Side-chain replacements in an antibody Fv directed at All7137

The target is the All7137 protein from Nostocaceae: MIAWRLNEIMAKKRIRNKDLAAALGIDENSVHRLRRTDEMPRLTAERLNGLCIALECQPGDLIVFIPDDDTNSTITGDKPNKPKPIPVKEYLKSKVEKSQAEDIAA

The starting Fv, with its heavy chain (HC) and light chain (LC) each numbered sequentially, is: VH: QVQLVQSGAEVKKPGSSVKVSCKASGYTYSAYVVSWVRQAPGQGLEWIGGINTLMDITNYNAKFQGRVTITVDKSTTTAYMELSSLRSEDTAVYFCARRPLILSLRGEPVWGQGTTVTVSS VL: DIQMTQSPSSLSASVGDRVTITCKASQSIDDDLAWYQQKPGKAPKFLIYAASSRASGVPDRFSGSGSGTDFTLTISSLQPEDFATYFCQQYDSLPYTFGQGTKLEIK

Computed backbone of the complex, before any changes:
Amino acid sequence: MIAWRLNEIMAKKRIRNKDLAAALGIDENSVHRLRRTDEMPRLTAERLNGLCIALECQPGDLIVFIPDDDTNSTITGDKPNKPKPIPVKEYLKSKVEKSQAEDIAA
Amino acid sequence: QVQLVQSGAEVKKPGSSVKVSCKASGYTYSAYVVSWVRQAPGQGLEWIGGINTLMDITNYNAKFQGRVTITVDKSTTTAYMELSSLRSEDTAVYFCARRPLILSLRGEPVWGQGTTVTVSS
Amino acid sequence: DIQMTQSPSSLSASVGDRVTITCKASQSIDDDLAWYQQKPGKAPKFLIYAASSRASGVPDRFSGSGSGTDFTLTISSLQPEDFATYFCQQYDSLPYTFGQGTKLEIK
């Protein structure tokens, strides 16, 4: 599946709807709608480019492919698979450090 | 490291125009906000306007709307502020400032050194 | 336009003192407030954004607080290089506006 990570990135970076709206020249309701979905919305290349520039990220930070979990197949494709996890401490540390660096000014 | 270098001091007569430049050096950002602020002698700071270079959106303080134009030449990384119909009360130091589209992501704005504009007969 | 009123307009203090400068907005600006330091003949220097976040390279002795209409800049232990004029700025609503400034003189 394709996961849409906009809400997570904005929360980690402490970016408000009004900040992104101003950066992209769109209204806050449009930003709010973009944040409400876990599924990737329809995006033009231009909009995705603007998001990456404004948020200072790569497309792969916003759009994440998550393979199907093969560990729980039923009749015809049953094989156990374990995703390769990252250590929880390392993951939480990177989120905390990024979110603390981001506040807004003139 | 980023530096903003502004054009030199100008002496103007009332009714004329001035165009101040603000050239960035030391980095290559895809988009940014440039703001223009002025300070009359012995006075505080006054926001004139700014430009968002991602969307080419300008905003002006209504006090200056109709007399001010803010532009950017992206190929030279130079911003311009042109103020027309100059009056003696437009005598001030004019500053440019440049920041990322979302300031918290990169920390602080960078300021130019200022450009003194004197309007006298 | 949102009016920004600073207090005091000037003050004198000694090295090592704790000083407090206040800024009041004529209507709520949430936390969209910046503080600037300006020395004579120089461009303003960005100190604080979002009411309380220090800009890069700003010493820990500078702190900001407040939200809504009432904001404070505090210098916890005044140093000789802190002699300057300090301005607040709101960036909640266009046009962005500055306080009139507070001149800090060091004895």

Every structure and every effect on binding described here comes from computation, not from measurement.

The first variant, LC S53K, is predicted to bind much more weakly than the starting design, our initial template. LC Ser53 in CDR-L2 makes no persistent contact with the target, and the lysine variant cannot be placed reliably, so the contacts do not explain the loss.

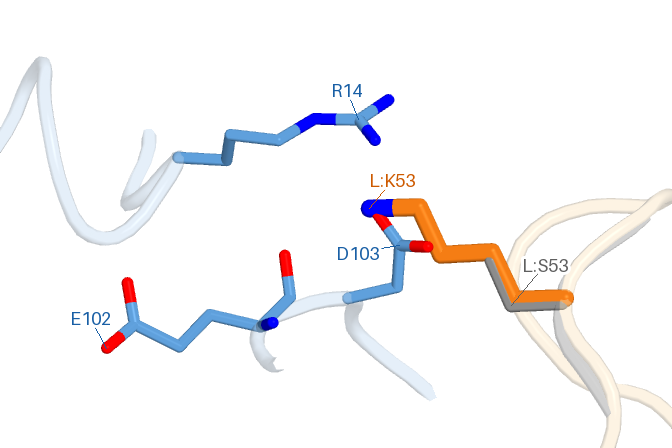
LC S53K is shown with target Arg14, Glu102 and Asp103, with the old side chain gray, the new one orange and the target residues blue. Dashes in these pictures mark polar contacts in a single prediction; the text follows the consensus of the predictions, so the two can differ.

LC Y91I ranks lower than the template. This CDR-L3 tyrosine also has no lasting hold on the target, yet with isoleucine the binding mode becomes uncertain. The ring may support the neighboring loops.

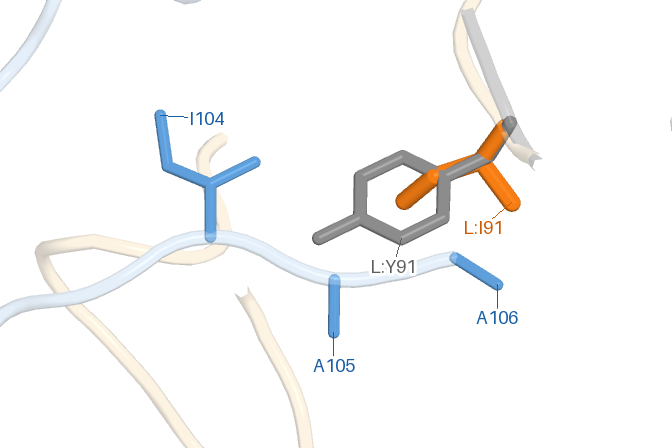
LC Y91I is shown with target Ile104, Ala105 and Ala106.

HC S30P is predicted to be beneficial and becomes the template. Proline, like the serine before it, only grazes target Ile53. The gain appears next door in CDR-H1, where HC Tyr29 now hydrogen-bonds to the backbone of target Ile53 and rests against Ile53 and Glu56. Proline restricts the backbone and may hold the loop in a shape that presents its neighbor well.

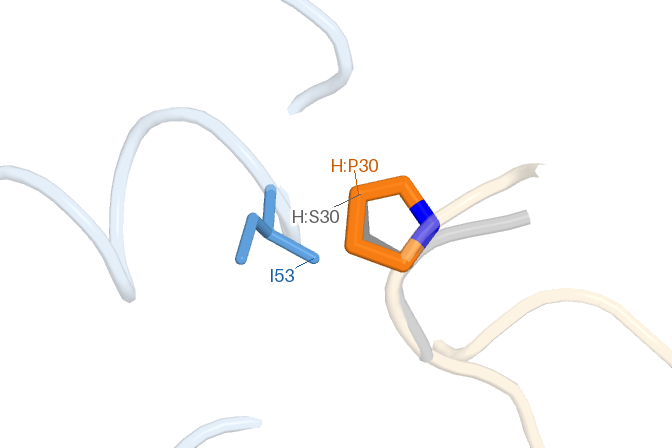
HC S30P is shown with target Ile53.

The combination of HC L54I, M55V and L101Q is strongly disfavored by the calculation. In the template, HC Leu54 lies against target Gly50 and Ile53, HC Met55 against target Leu24, and HC Leu101 against target Ala54. The variant has no dependable binding mode. Two β-branched residues in CDR-H2 and an amide in CDR-H3 may fit this nonpolar helical surface poorly, though their effects cannot be separated here.

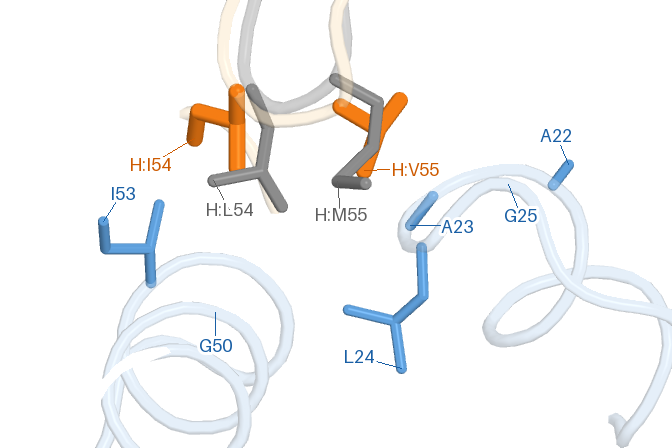
HC L54I and M55V are shown with target Ala23, Leu24, Gly50 and Ile53.

A variant with HC L54N, HC L105W and LC D32L ranks far lower. Besides altering HC Leu54, it puts a bulky indole where HC Leu105 nestles among target Lys13, Ile15, Leu55 and Glu56, and removes the carboxylate through which LC Asp32 pairs with target Arg16 and Lys18. No convincing complex emerges, and any of the three replacements could be responsible.

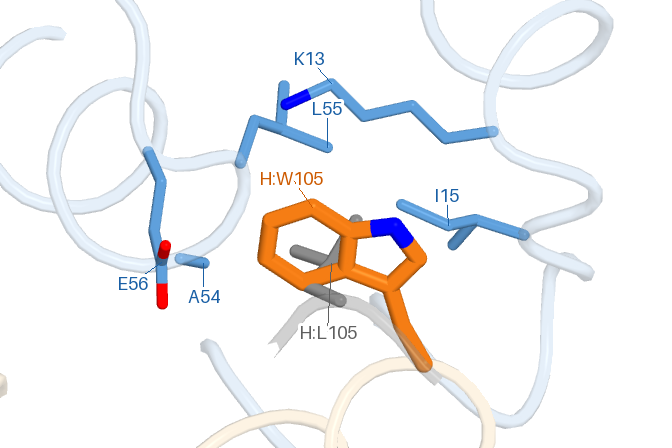
HC L105W is shown with target Lys13, Ile15, Leu55 and Glu56.

HC Y29R is expected to hurt this template badly. The tyrosine supplies a backbone hydrogen bond to target Ile53 and packing with Ile53 and Glu56. Arginine could in principle pair with that glutamate, but the variant's placement is too uncertain to show what it does.

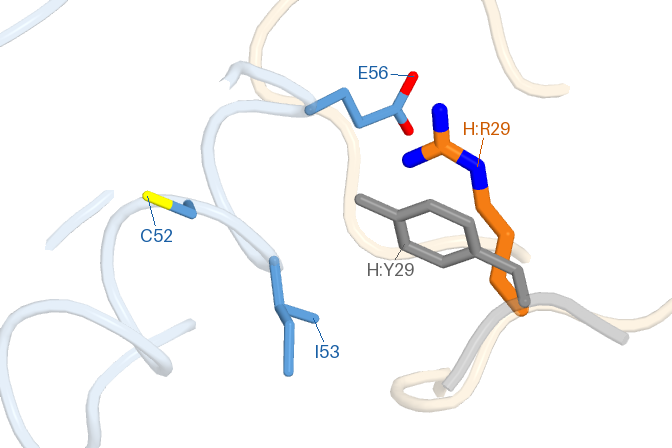
HC Y29R is shown with target Cys52, Ile53 and Glu56.

With HC L105V, the Fv is predicted to bind more weakly. The CDR-H3 leucine reaches target Lys13, Ile15, Leu55 and Glu56, whereas the variant sits differently on the target and its valine finds no stable partner. In this template, the shorter side chain may be insufficient to anchor the loop.

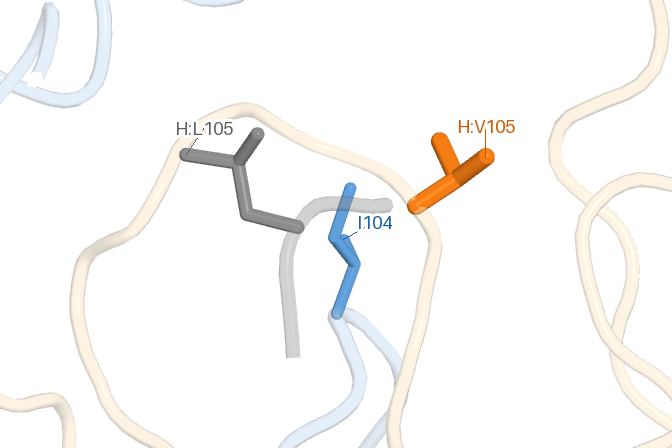
HC L105V is shown with target Ile104.

HC L54I on its own is predicted to be strongly deleterious. Leucine covers target Gly50 and Ile53, while its isomer leaves the complex poorly defined. Since hydrophobicity hardly changes, shape is the likely cause, with branching close to the backbone perhaps disturbing CDR-H2.

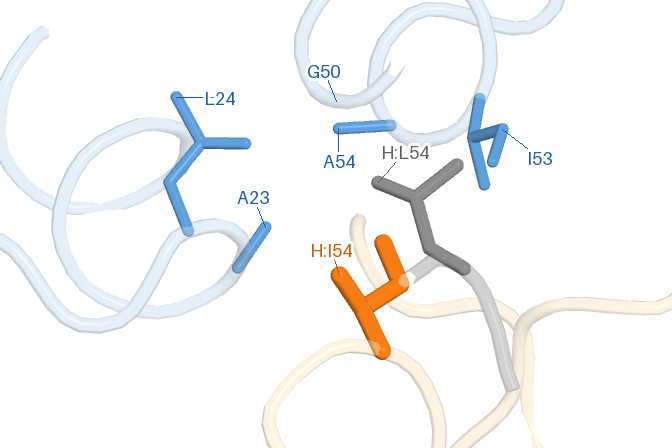
HC L54I is shown with target Leu24, Gly50, Ile53 and Ala54.

The calculation favors HC S104R, and it joins Pro30 in the template. The CDR-H3 serine only brushes target Lys13, Arg14 and Ile15. Arginine reaches far enough to form a salt bridge with target Asp19 and lie along target Arg16. That brings two positive charges close together, but the new contacts apparently outweigh the repulsion.

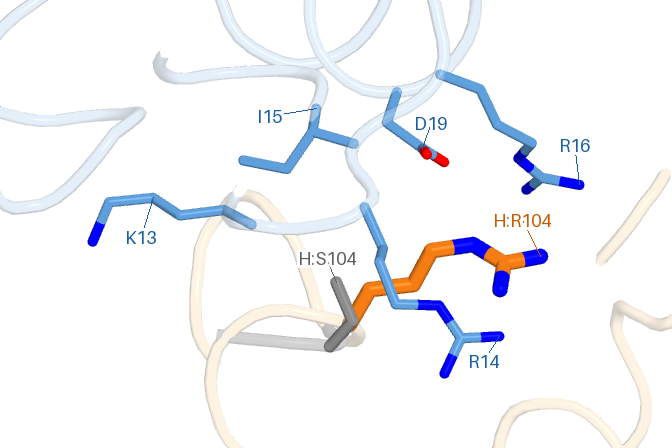
HC S104R is shown with target Lys13 through Arg16 and Asp19.

LC D92F is predicted to be neutral and is not kept. The CDR-L3 aspartate forms a salt bridge with target Lys18, which phenylalanine scarcely reaches, and a bridge from LC Asp30 to the same lysine also disappears. These pairs may be worth little, as is common when ion pairs compete with water.

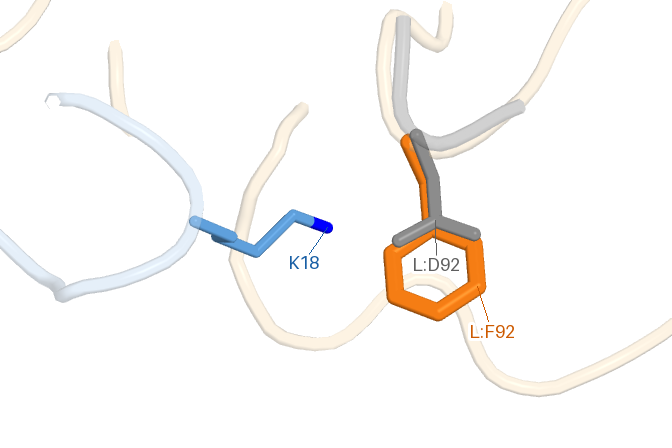
LC D92F is shown with target Lys18.

HC R104Q ranks lower, so arginine stays. Glutamine hydrogen-bonds to target Asp19 and the backbone of target Arg14, but gives up the salt bridge and the packing along target Arg16. Charge and reach thus seem to offer more here than neutral hydrogen bonds do.

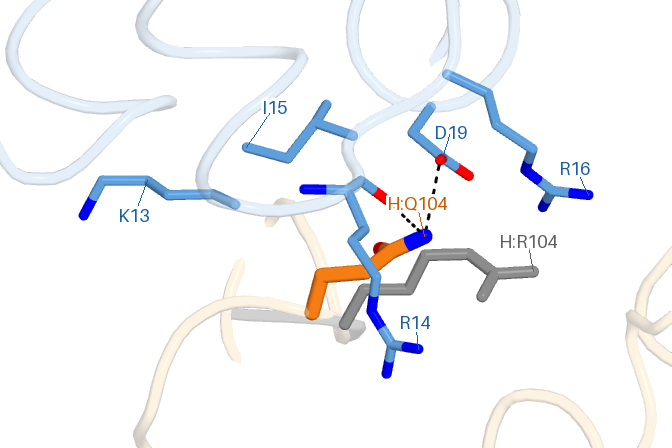
HC R104Q is shown with target Arg14, Arg16 and Asp19.

The HC A31V variant is predicted to bind far more weakly. Valine settles against target Ile53, which alanine only skims, but HC Pro30 loses its own packing with Ile53 and HC Leu105 comes away from target Ile15. Extra bulk in CDR-H1 may wedge the surfaces apart, gaining a local contact at the expense of the wider fit.

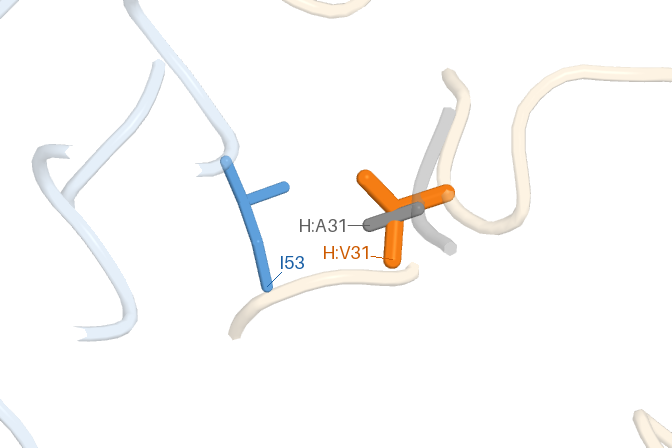
HC A31V is shown with target Ile53.

HC I102W is heavily disfavored by the calculation. This CDR-H3 isoleucine sits at the center of the site, among target Ile15, Asp19, Leu20, Ala23 and Ala54. Tryptophan yields no trustworthy arrangement of the complex, probably because the indole is too large for that space.

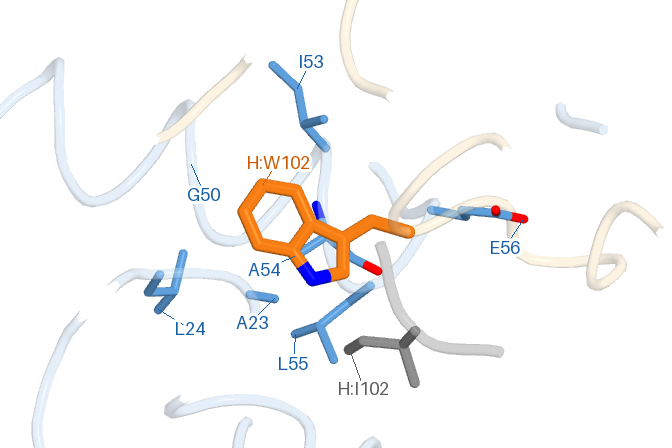
HC I102W is shown with target Ala23, Leu24, Ile53 and Ala54.

LC D92Q ranks about level with the template, which is retained. Glutamine trades the salt bridge to target Lys18 for a glancing contact, and HC Leu54 slips off target Ile53. With both an aromatic ring and an amide tolerated, the charge at LC position 92 looks dispensable.

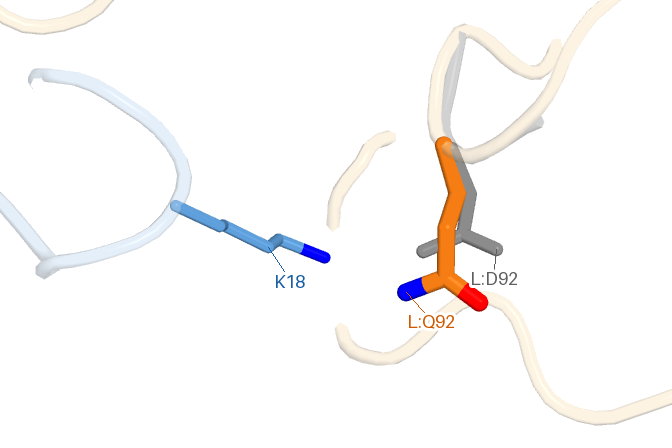
LC D92Q is shown with target Lys18.

Together, HC Y29R, L105V and P109I are expected to help, and all three enter the template. HC Arg29 keeps the tyrosine's packing with target Glu56 and adds a salt bridge to it. HC Val105 loses target Lys13 but holds Ile15, Leu55 and Glu56, while HC position 109 in CDR-H3 has no regular target contact as either residue. HC Arg104 gains packing with target Ile15 and a hydrogen bond to the backbone of target Arg14, and HC Leu54 loses its packing with target Ile53.

Both Y29R and L105V rank lower when made singly, but in a template that lacks HC Arg104. That arginine may steady the complex enough to accommodate them, HC Ile109 may reshape the loop, or the replacements may depend on each other. No variant distinguishes these possibilities.

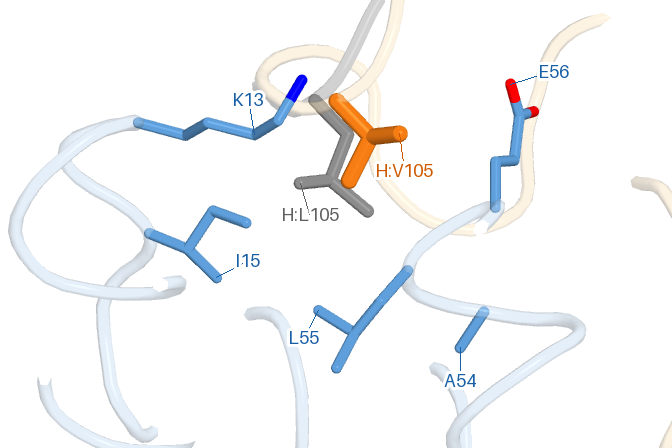
HC L105V is shown with target Lys13, Ile15, Leu55 and Glu56.

HC V33I leaves predicted binding essentially unchanged and is not adopted. Neither side chain at this CDR-H1 position engages the target consistently, so the added carbon seems to have little to act on.

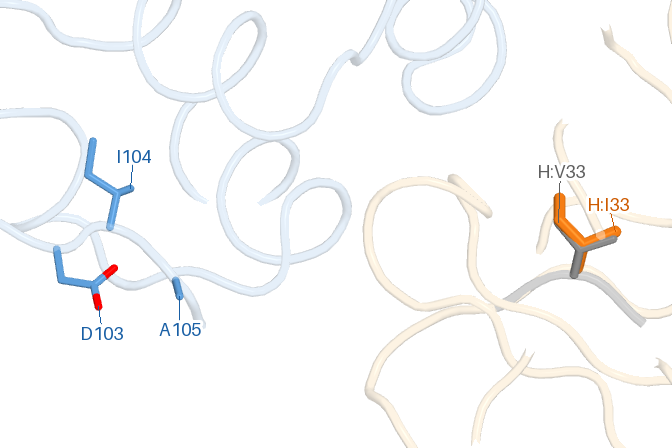
HC V33I is shown with target Asp103, Ile104 and Ala105.

The calculation is indifferent to LC Y96W, and the template stands. The Fv shifts on the target, but neither ring makes a sustained contact from this CDR-L3 position.

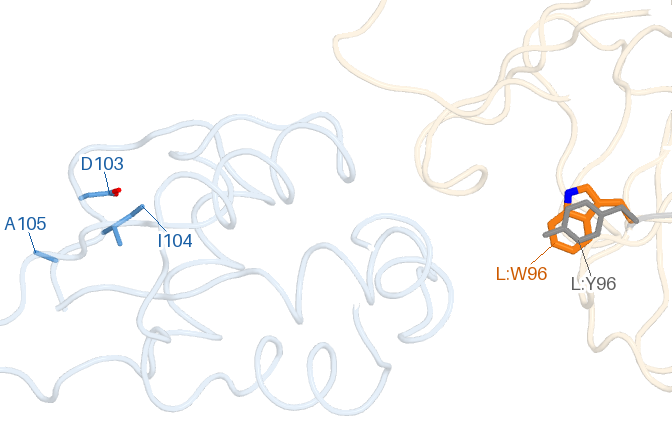
LC Y96W is shown with target Asp103, Ile104 and Ala105.

Combining HC S35I, HC R106N and LC D32Y is predicted to be neutral, and none is carried forward. HC position 35 has no settled target contact before or after. HC Asn106 only grazes target Glu56, where arginine packs and forms a salt bridge. LC Tyr32 exchanges salt bridges to target Arg16 and Lys18 for packing with Lys18 and Asp19 and a hydrogen bond to Asp19. Nearby, the backbone of LC Asp92 gains a hydrogen bond to target Lys18, while HC Arg104 stops packing with target Arg16 and approaches the like charge of Arg14. The gains and losses plausibly cancel.

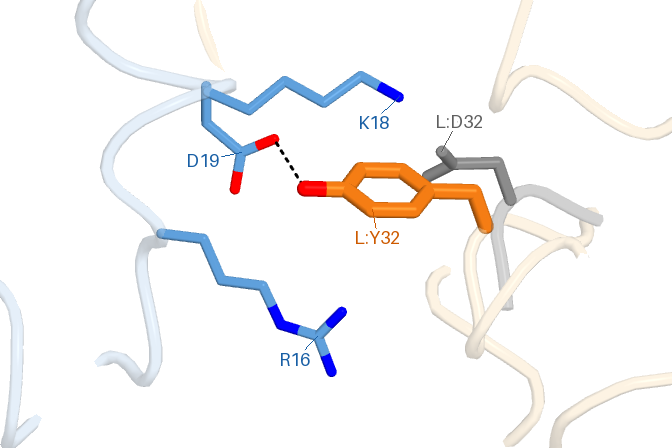
LC D32Y is shown with target Arg16, Lys18 and Asp19.

The best design overall carries HC Y29R, S30P, S104R, L105V and P109I with the original LC. Its interface is modelled with confidence, and it is predicted to bind much more tightly than the starting Fv: VH: QVQLVQSGAEVKKPGSSVKVSCKASGYTRPAYVVSWVRQAPGQGLEWIGGINTLMDITNYNAKFQGRVTITVDKSTTTAYMELSSLRSEDTAVYFCARRPLILRVRGEIVWGQGTTVTVSS VL: DIQMTQSPSSLSASVGDRVTITCKASQSIDDDLAWYQQKPGKAPKFLIYAASSRASGVPDRFSGSGSGTDFTLTISSLQPEDFATYFCQQYDSLPYTFGQGTKLEIK

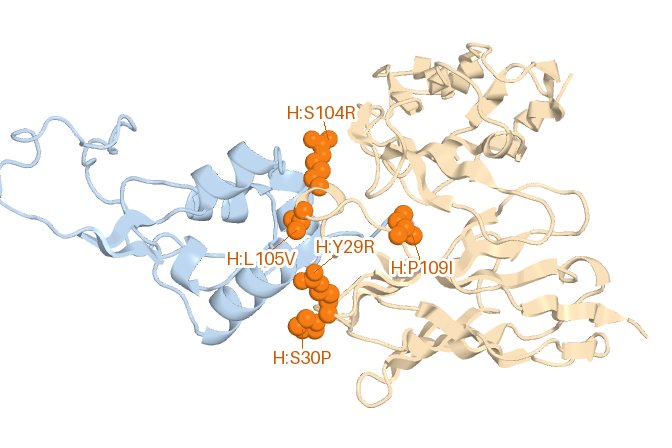
The final complex is shown with the target pale blue, the Fv pale orange and the side chains that differ from the start as orange spheres.

Against this target, the predictions favor a closely fitted nonpolar center with complementary charges around it. HC Ile102 fills the space between target Ile15, Leu20, Ala23 and Ala54, flanked by HC Leu101 on target Ala54, HC Met55 on target Leu24, and a modest aliphatic side chain at HC position 105 on target Ile15 and Leu55. HC Asn52 hydrogen-bonds to the target backbone at Ala22 and Ala23, and proline is preferred to serine at HC position 30, beside target Ile53.

At the rim, the calculation favors arginine at HC position 104, along target Arg14 to Arg16. HC Arg29 and Arg106 pair with target Glu56, although HC Arg29 and Val105 are favored only together, in a design that also has HC Ile109 and Arg104. LC Asp30, Asp31 and Asp32 meet the basic patch of target Arg16 and Lys18, while LC position 92 tolerates losing its charge. The predictions argue against added bulk at HC positions 31 and 102, against isoleucine for HC Leu54, and against assuming that residues without direct contacts, such as LC Ser53 and Tyr91, are free to change.